# Mutating an antibody against RNA polymerase subunit Rpo5

Our target is DNA-directed RNA polymerase subunit Rpo5, from Thermoproteaceae: MSSGGRRRKTEERFRRILEHEYMPKAEIVPKEEVKEILRQLNAKVFQLPWIRASDPLARAIGAKPGNVIRIIRKSDTAGEFVTYRFVVPG

Our starting binder is an antibody Fv: VH: EVQLVQSGAEVKKPGSSVKVSCKASGGSISFNIISWVRQAPGQGLEWMGGIMAVLDIDNYAQKFQGRVTITADESTSTAYMELSSLRSEDTAVYYCARADILRDEDLLDSWGQGTLVTVSS VL: NFMLTQPHSVSESPGKTVTISCTRSSGSIRSDDVYWYQQRPGSAPTTVIYRDDQRPSGVPDRFSGSIDSSSNSASLTISGLKTEDEADYYCQSKDDSLEVVVFGGGTKLTVL

Predicted starting complex, target first:
């Protein structure tokens, strides 16, 4: 039977799973780089796919509303590709 | 509900500059685009430019490029519009208006009360 | 960028219906949403129609918006006209390619 410490350790295990390569790697884009990235994408920041600040990925990297995050994803059989998301409240 | 309160009326001489403030209450301007729209006496609405406060991204109508500067201060929930090299044709009521980019970035859903700027010799 | 052309003035009697047109000079009226604002004398504009045909909470259902692709225009229709509807009306759209907001010239509605 699990104890109360095991429930708290379950949350720690989930955080460690988020750190493994099964989860996408993400980082906060420096503010000074955001304008150029948006220009290259020919997009407004609010046209990017959104991610809530409460999302586990956003929380894990410390992203705050207004940040843009860079997500590095692997395909099943292909290499890596980069996507961006706009962090919103919630 | 967000309310926009602008600074008071101003009388200016040709060649000078004016800076009008627009303070939001009831919410943050971080996820707003604050636009500045002017209206000369008896004339229609004319968009001058706007700013997205959270990323400090500003944009201007070509007519005003080089004469107008729009800024925002998230900590005070205040946007500013500065118009330089004033001429008598700049006499107008200057409105700020906001769009909530999380709802509809094109809808000016809240307007300030307007600030009369009079440019006279 | 494109222009939005409105009639300078329209007038109609209380209880009747009026339609205010907003014609786009280049590109399709459907490329960008159309918004309508009411401005009473001495007051800031307020929204009466957004996204072509939607009414904000508090705007009476006698206000309606529409798009006509064949004339490349938007229309604001006010039925059951009341004296308090006397105001200036502006259409607005966005030229996304130039990132500029475009207003129509405005229409003065007189209720006789």
């Amino acid at each position: 039977m699990s104890s109360g410490g095991r429930r708290r350790k379950t949350e720690e295990r989930f955080r460690r799973i988020l750190e493994h390569e099964y989860m996408p790697k993400a980082e906060i884009v420096p503010k000074e780089e955001v304008k150029e990235i948006l220009r290259q994408l020919n997009a407004k920041v609010f046209q990017l796919p959104w991610i809530r600040a409460s999302d586990p990925l956003a929380r894990a990297i410390g992203a705050k509303p207004g940040n843009v995050i860079r997500i590095i994803r692997k395909s099943d059989t292909a290499g890596e590709f980069v996507t961006y998301r706009f962090v919103v409240p919630g | 509900e967000v309310q926009l309160v602008q600074s008071g009326a101003e009388v200016k001489k040709p060649g000078s500059s004016v800076k009008v403030s627009c303070k939001a209450s009831g919410g943050s301007i971080s996820f707003n685009i604050i636009s500045w729209v002017r209206q000369a006496p008896g004339q229609g609405l004319e968009w001058m430019g706007g700013i997205m406060a959270v990323l400090d991204i500003d944009n201007y109508a070509q007519k005003f490029q080089g004469r107008v500067t729009i800024t925002a201060d998230e900590s005070t929930s205040t946007a500013y519009m500065e118009l330089s090299s004033l001429r008598s044709e700049d006499t107008a009521v200057y409105y700020c208006a906001r769009a909530d980019i999380l709802r509809d970035e094109d809808l000016l859903d809240s307007w300030g009360q307007g600030t009369l700027v009079t440019v006279s010799s | 960028n494109f222009m939005l052309t409105q009639p300078h003035s329209v007038s109609e009697s209380p209880g009747k219906t009026v339609t205010i047109s907003c014609t786009r000079s280049s590109g399709s009226i459907r490329s960008d949403d159309v918004y309508w604002y009411q401005q009473r004398p001495g007051s800031a504009p307020t929204t009466v129609i957004y996204r072509d045909d939607q009414r904000p909470s508090g705007v009476p259902d006698r206000f309606s918006g529409s798009i006509d692709s064949s004339s490349n225009s938007a229309s604001l229709t006010i039925s059951g006209l009341k004296t308090e509807d006397e105001a200036d009306y502006y259409c607005q759209s966005k030229d996304d390619s130039l990132e500029v907001v475009v207003f129509g010239g405005g229409t003065k509605l007189t209720v006789l």

Let's look at the site. Target residues Val45, Phe46, Trp50, Pro65, Gly66, Phe86 and Pro89 offer a largely nonpolar surface, while Lys35 and Lys44 bring positive charge. Target residues take no prefix; H: and L: mark the antibody's heavy and light chains, each numbered sequentially. Every structure and outcome here is a prediction, with no binding measurement behind it.

## H:glutamate 105 to isoleucine

We begin in the third heavy-chain loop, where H:Glu105 rests against Phe46. The isoleucine mutant scores below the starting design. It has no reliable pose, so contacts cannot tell us why a greasier neighbor for the ring fails to help.

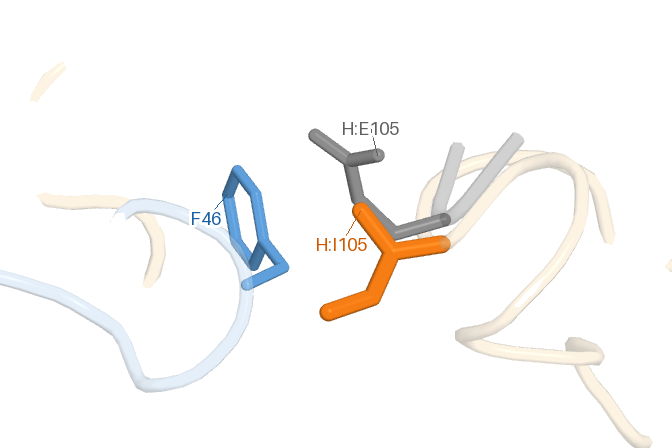
H:glutamate 105 (gray) to isoleucine (orange), with the target's Phe46 in blue. Each close-up shows one of several predicted models, with close polar atoms joined by dashes; the text counts only contacts that most of the models share.

## L:glutamate 99 to aspartate

L:Glu99, in the third light-chain loop, lies against Lys44 and forms a salt bridge with it. Shortened to aspartate, it scores above the start, and we carry the mutation forward. Both contacts persist; perhaps the shorter acid gives up less freedom in holding the lysine.

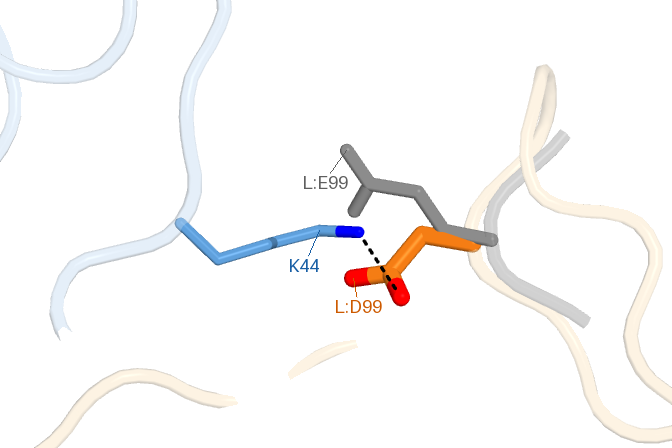
L:glutamate 99 to aspartate, beside Lys44.

## H:glutamate 105 to tyrosine

Back at Phe46, we exchange H:Glu105 for tyrosine. This mutant scores below the best design so far. Aromatic rings can stack, but no dependable pose emerges to suggest that these do.

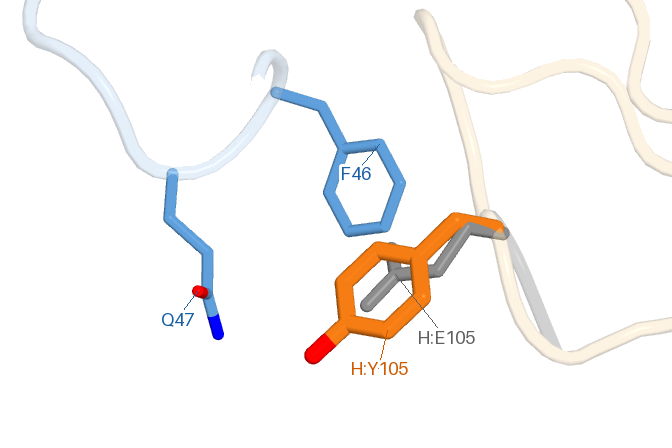
H:glutamate 105 to tyrosine, with Phe46 and Gln47.

## L:aspartate 96 to tryptophan

L:Asp96 also makes a salt bridge with Lys44. With tryptophan here, the design scores below our current best. Its placement is uncertain, though tryptophan cannot supply the charge, and its bulk may be awkward.

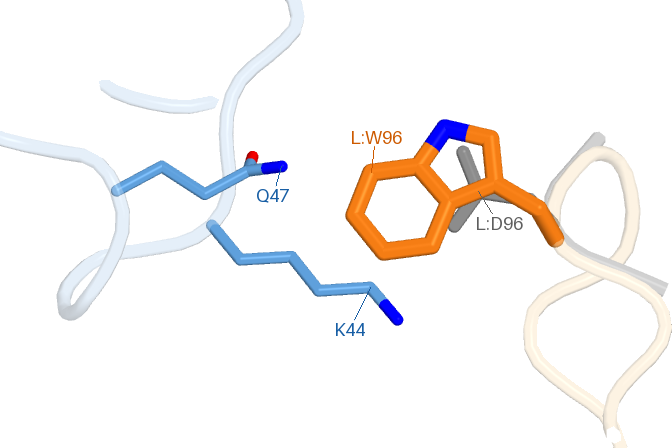
L:aspartate 96 to tryptophan, near Lys44 and Gln47.

## H:isoleucine 101 to arginine

H:Ile101, in the third heavy-chain loop, nestles against Phe46 and Phe86. Arginine in its place scores far below the best design so far. The complex cannot be modelled with confidence, plausibly because burying a charge among these rings costs too much.

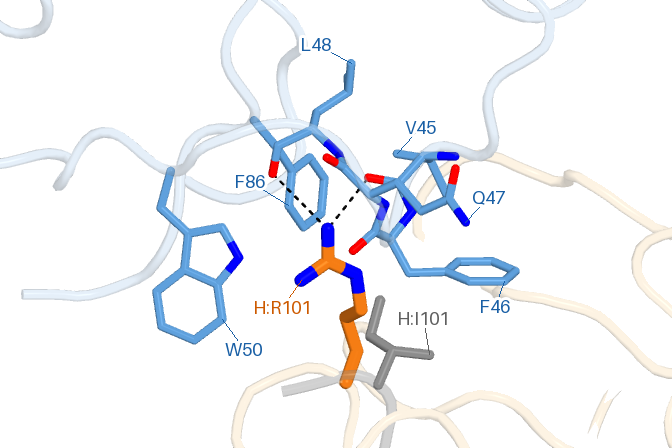
H:isoleucine 101 to arginine, amid target residues including Phe46, Trp50 and Phe86.

## H:leucine 102 to glycine

Next door, H:Leu102 leans on Trp50, and glycine removes its side chain. The mutant scores far below our best. No clear pose results; we probably lose nonpolar contact and loosen the loop at once.

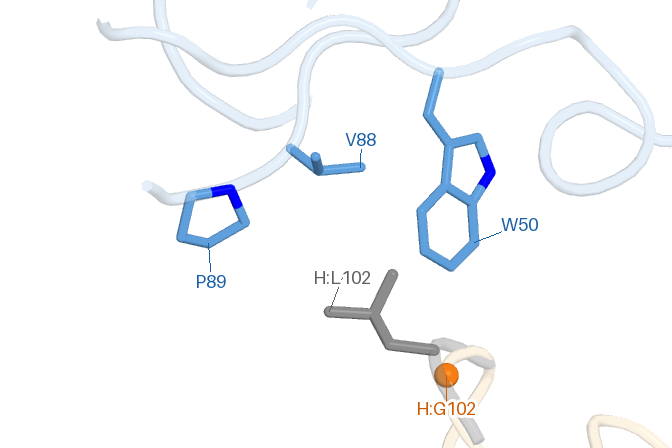
H:leucine 102 to glycine, with Trp50, Val88 and Pro89.

## L:aspartate 99 to glycine

Now glycine replaces L:Asp99, which touches Lys44 and pairs with its charge. The result scores far below the best design so far and lacks a trustworthy pose. The missing salt bridge is a likely cause, though added flexibility could contribute.

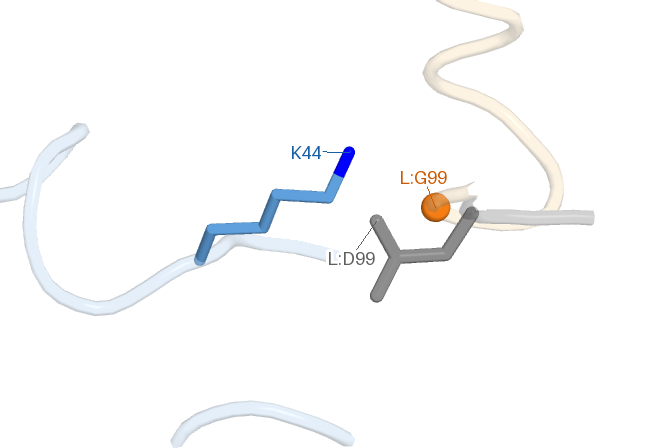
L:aspartate 99 to glycine, beside Lys44.

## L:lysine 94 to threonine

L:Lys94 holds a positive charge close to the positive Lys44. Neutral threonine scores about level with our best, so lysine stays. Threonine makes no lasting target contact, while H:Leu102 gains Val88 and H:Val54 loses Gly66. Apparently any repulsion costs little, or these shifts offset its relief.

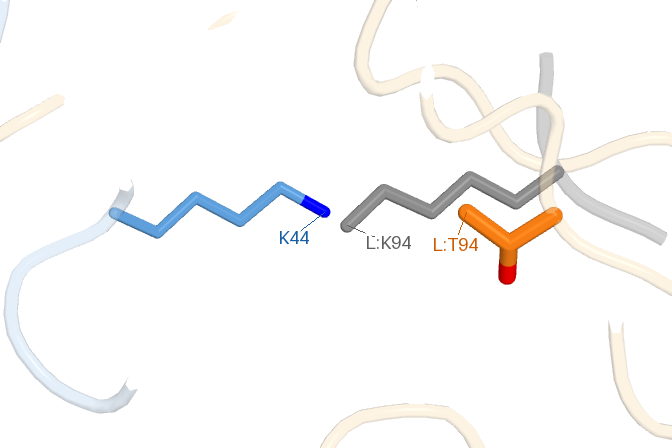
L:lysine 94 to threonine, near Lys44.

## H:leucine 102 to tryptophan

What happens if H:Leu102, the partner of Trp50, becomes a tryptophan itself? It scores far below the best design so far, without a convincing pose. Taken with glycine, this suggests a space that needs filling but has limited room.

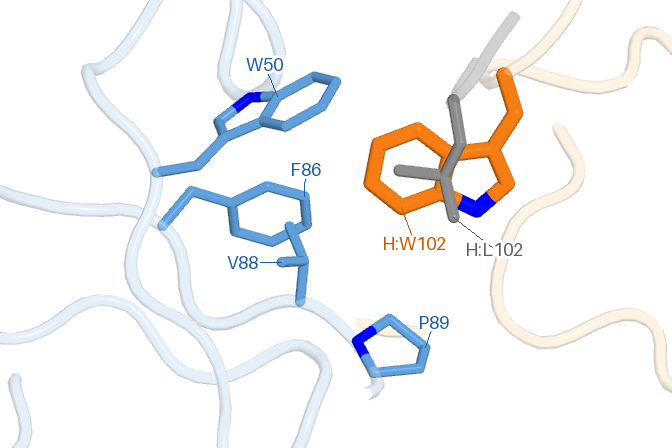
H:leucine 102 to tryptophan, with Trp50, Phe86, Val88 and Pro89.

## H:isoleucine 101 to alanine

We return to H:Ile101, against Phe46 and Phe86, and substitute alanine. The mutant scores below our best. Alanine only grazes Phe46 and Trp50, while H:Ile33 now meets Phe46 and H:Met52 meets Phe86. These neighbors may partly compensate, which would help explain why alanine costs less than arginine.

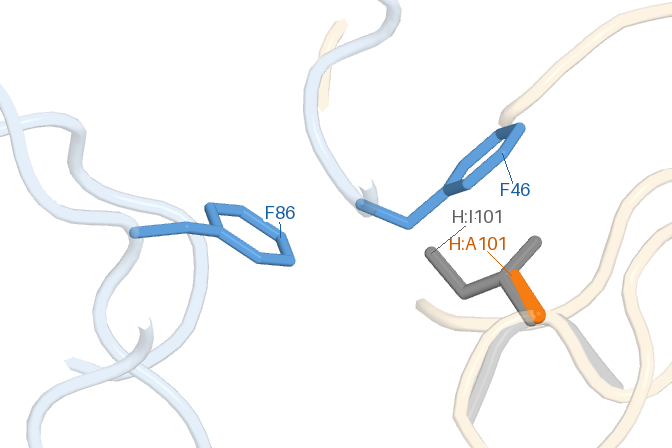
H:isoleucine 101 to alanine, with Phe46 and Phe86.

## H:glutamate 105 to proline

H:Glu105, still resting on Phe46, now becomes proline. This mutant scores far above the best design so far and takes its place. Proline keeps the Phe46 contact, and H:Leu102 picks up Val88. Since isoleucine and tyrosine also remove the charge, the likelier explanation is that proline's ring restrains the backbone in a shape that suits the target.

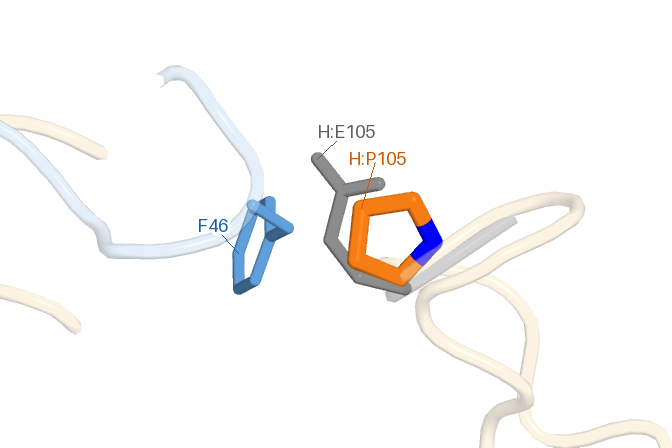
H:glutamate 105 to proline, beside Phe46.

## H:phenylalanine 31 to arginine

In the first heavy-chain loop, H:Phe31 covers Pro65, Gly66, Phe86 and Pro89. The arginine mutant scores far below our best. We get no reliable pose; presumably a flexible, charged side chain is a poor match for this nonpolar patch.

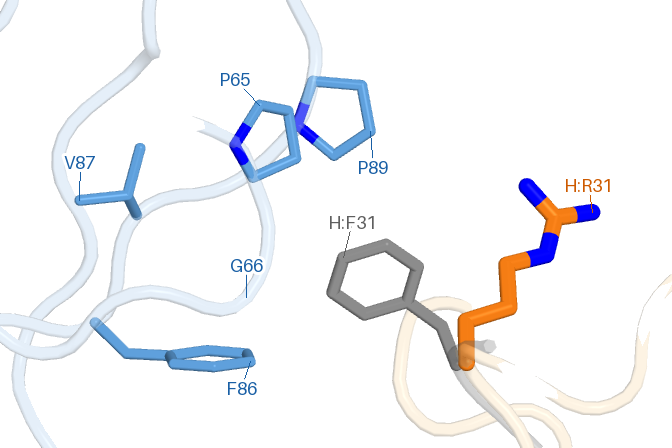
H:phenylalanine 31 to arginine, with Pro65, Gly66, Phe86, Val87 and Pro89.

## L:lysine 94 to isoleucine

In the current design, L:Lys94 has no persistent target contact. Isoleucine here scores about the same, and we leave it behind. The pose shifts, with L:Ile94 reaching Arg6 and H:Met52 touching Phe46. Notice that new contacts need not improve a design.

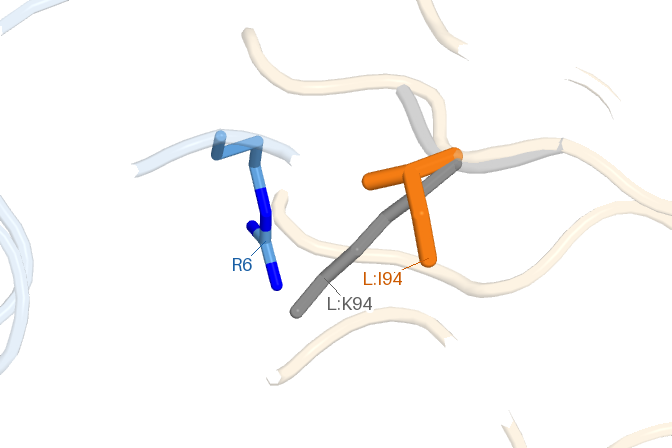
L:lysine 94 to isoleucine, near Arg6, with the old binder laid onto the new pose.

## H:proline 105 to isoleucine

Next, isoleucine replaces H:Pro105 against Phe46. It scores far below the best design so far, and its position on the target is uncertain. Both residues are nonpolar, so this again points to backbone shape.

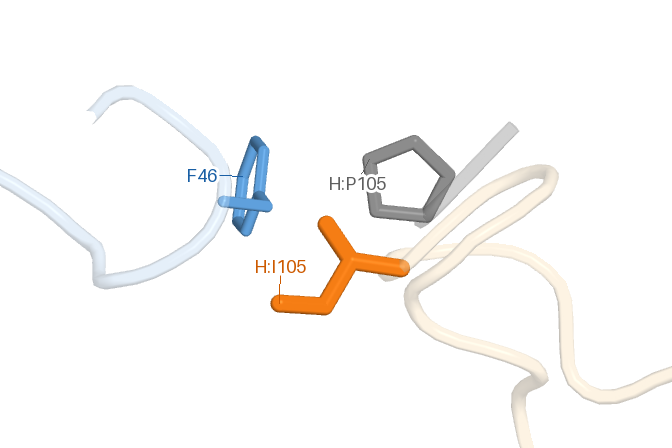
H:proline 105 to isoleucine, beside Phe46.

## H:methionine 52 to leucine

In the second heavy-chain loop, H:Met52 sits against Val45. The leucine mutant scores above our best, and we keep it. Leucine only brushes Val45, but H:Asp58 gains a salt bridge to Lys35 as H:Asp56 loses a backbone hydrogen bond to that lysine. The benefit may come from the loop settling differently.

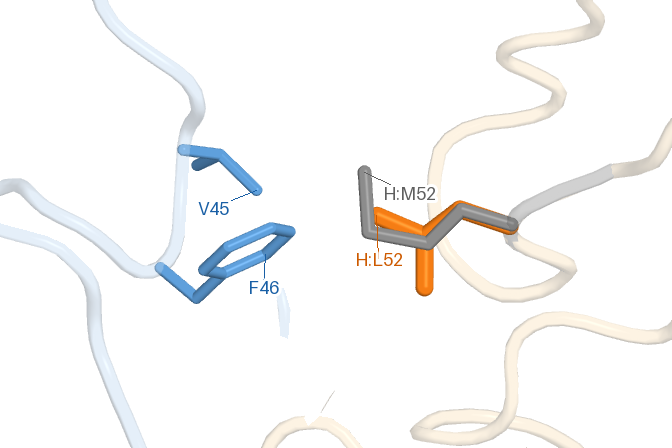
H:methionine 52 to leucine, with Val45 and Phe46.

## L:aspartate 96 to proline

L:Asp96, paired with Lys44, now becomes proline. The mutant scores on a par with the best design so far, and aspartate stays. Proline has no stable target contact, so this bridge looks dispensable here. Tryptophan's earlier penalty may therefore owe more to bulk than to lost charge.

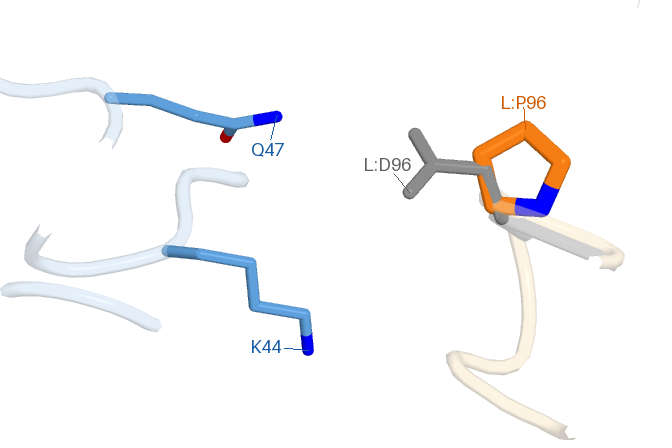
L:aspartate 96 to proline, near Lys44 and Gln47.

## L:leucine 98 to isoleucine

L:Leu98 makes no consistent contact with the target. Its isomer, isoleucine, scores roughly even with our best and is not retained. It finds no steady partner either, which probably explains the indifference.

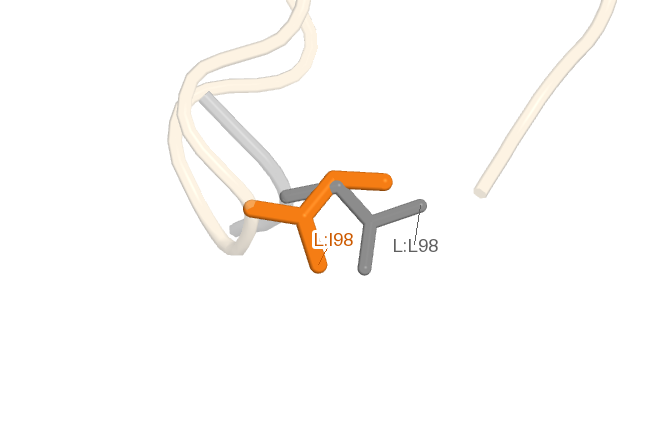
L:leucine 98 to isoleucine, with no target residue close enough to draw.

## H:phenylalanine 31 to isoleucine

We revisit H:Phe31, spread across Pro65, Gly66, Phe86 and Pro89, with isoleucine. This mutant scores far below the best design so far. Of those partners only Pro89 remains, and L:Asp96 loses its bridge to Lys44. Being nonpolar seems insufficient: the patch appears to need the ring's broad face.

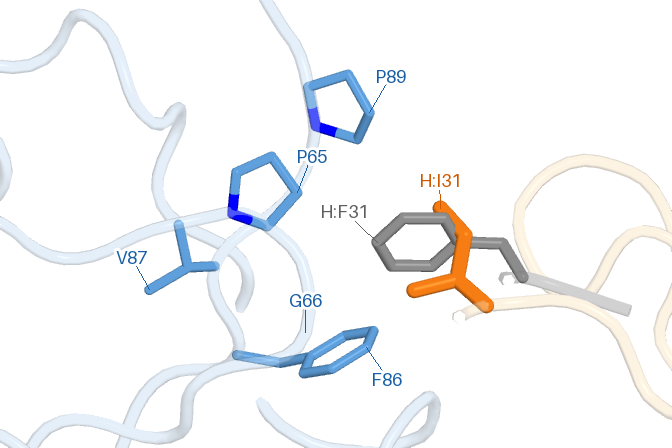
H:phenylalanine 31 to isoleucine, with Pro65, Gly66, Phe86, Val87 and Pro89.

## The mutations together

The overall best combines L:glutamate 99 to aspartate, H:glutamate 105 to proline and H:methionine 52 to leucine. It scores far above the start, with a confidently predicted interface.

Here is its sequence: VH: EVQLVQSGAEVKKPGSSVKVSCKASGGSISFNIISWVRQAPGQGLEWMGGILAVLDIDNYAQKFQGRVTITADESTSTAYMELSSLRSEDTAVYYCARADILRDPDLLDSWGQGTLVTVSS VL: NFMLTQPHSVSESPGKTVTISCTRSSGSIRSDDVYWYQQRPGSAPTTVIYRDDQRPSGVPDRFSGSIDSSSNSASLTISGLKTEDEADYYCQSKDDSLDVVVFGGGTKLTVL

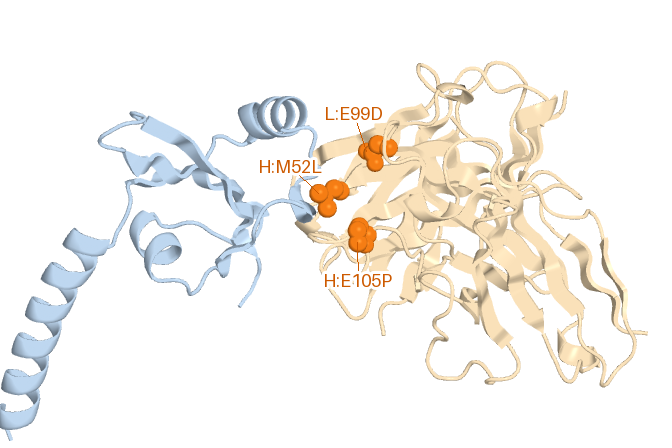
The whole final complex, with the target pale blue, the binder pale orange and side chains that differ from the start as orange spheres.

So what does Rpo5 want? The predictions favor a closely fitted nonpolar core: aromatic H:Phe31 over Pro65, Gly66, Phe86 and Pro89, branched H:Ile101 against Phe46 and Phe86, and medium-sized H:Leu102 on Trp50, Val88 and Pro89. Beside Phe46 they favor H:Pro105, probably for its rigidity.

Around that core, they favor a short acid, L:Asp99, at Lys44, where the additional bridge from L:Asp96 seems optional. They also prefer H:Leu52, which comes with a bridge from H:Asp58 to Lys35. H:Val54, H:Leu55 and H:Ile57 add packing, though no mutant tests them.

What the predictions tell us to avoid is arginine in the core, shrinking its side chains, enlarging H:Leu102 or L:Asp96 to tryptophan, and giving up H:Pro105 or the acid of L:Asp99.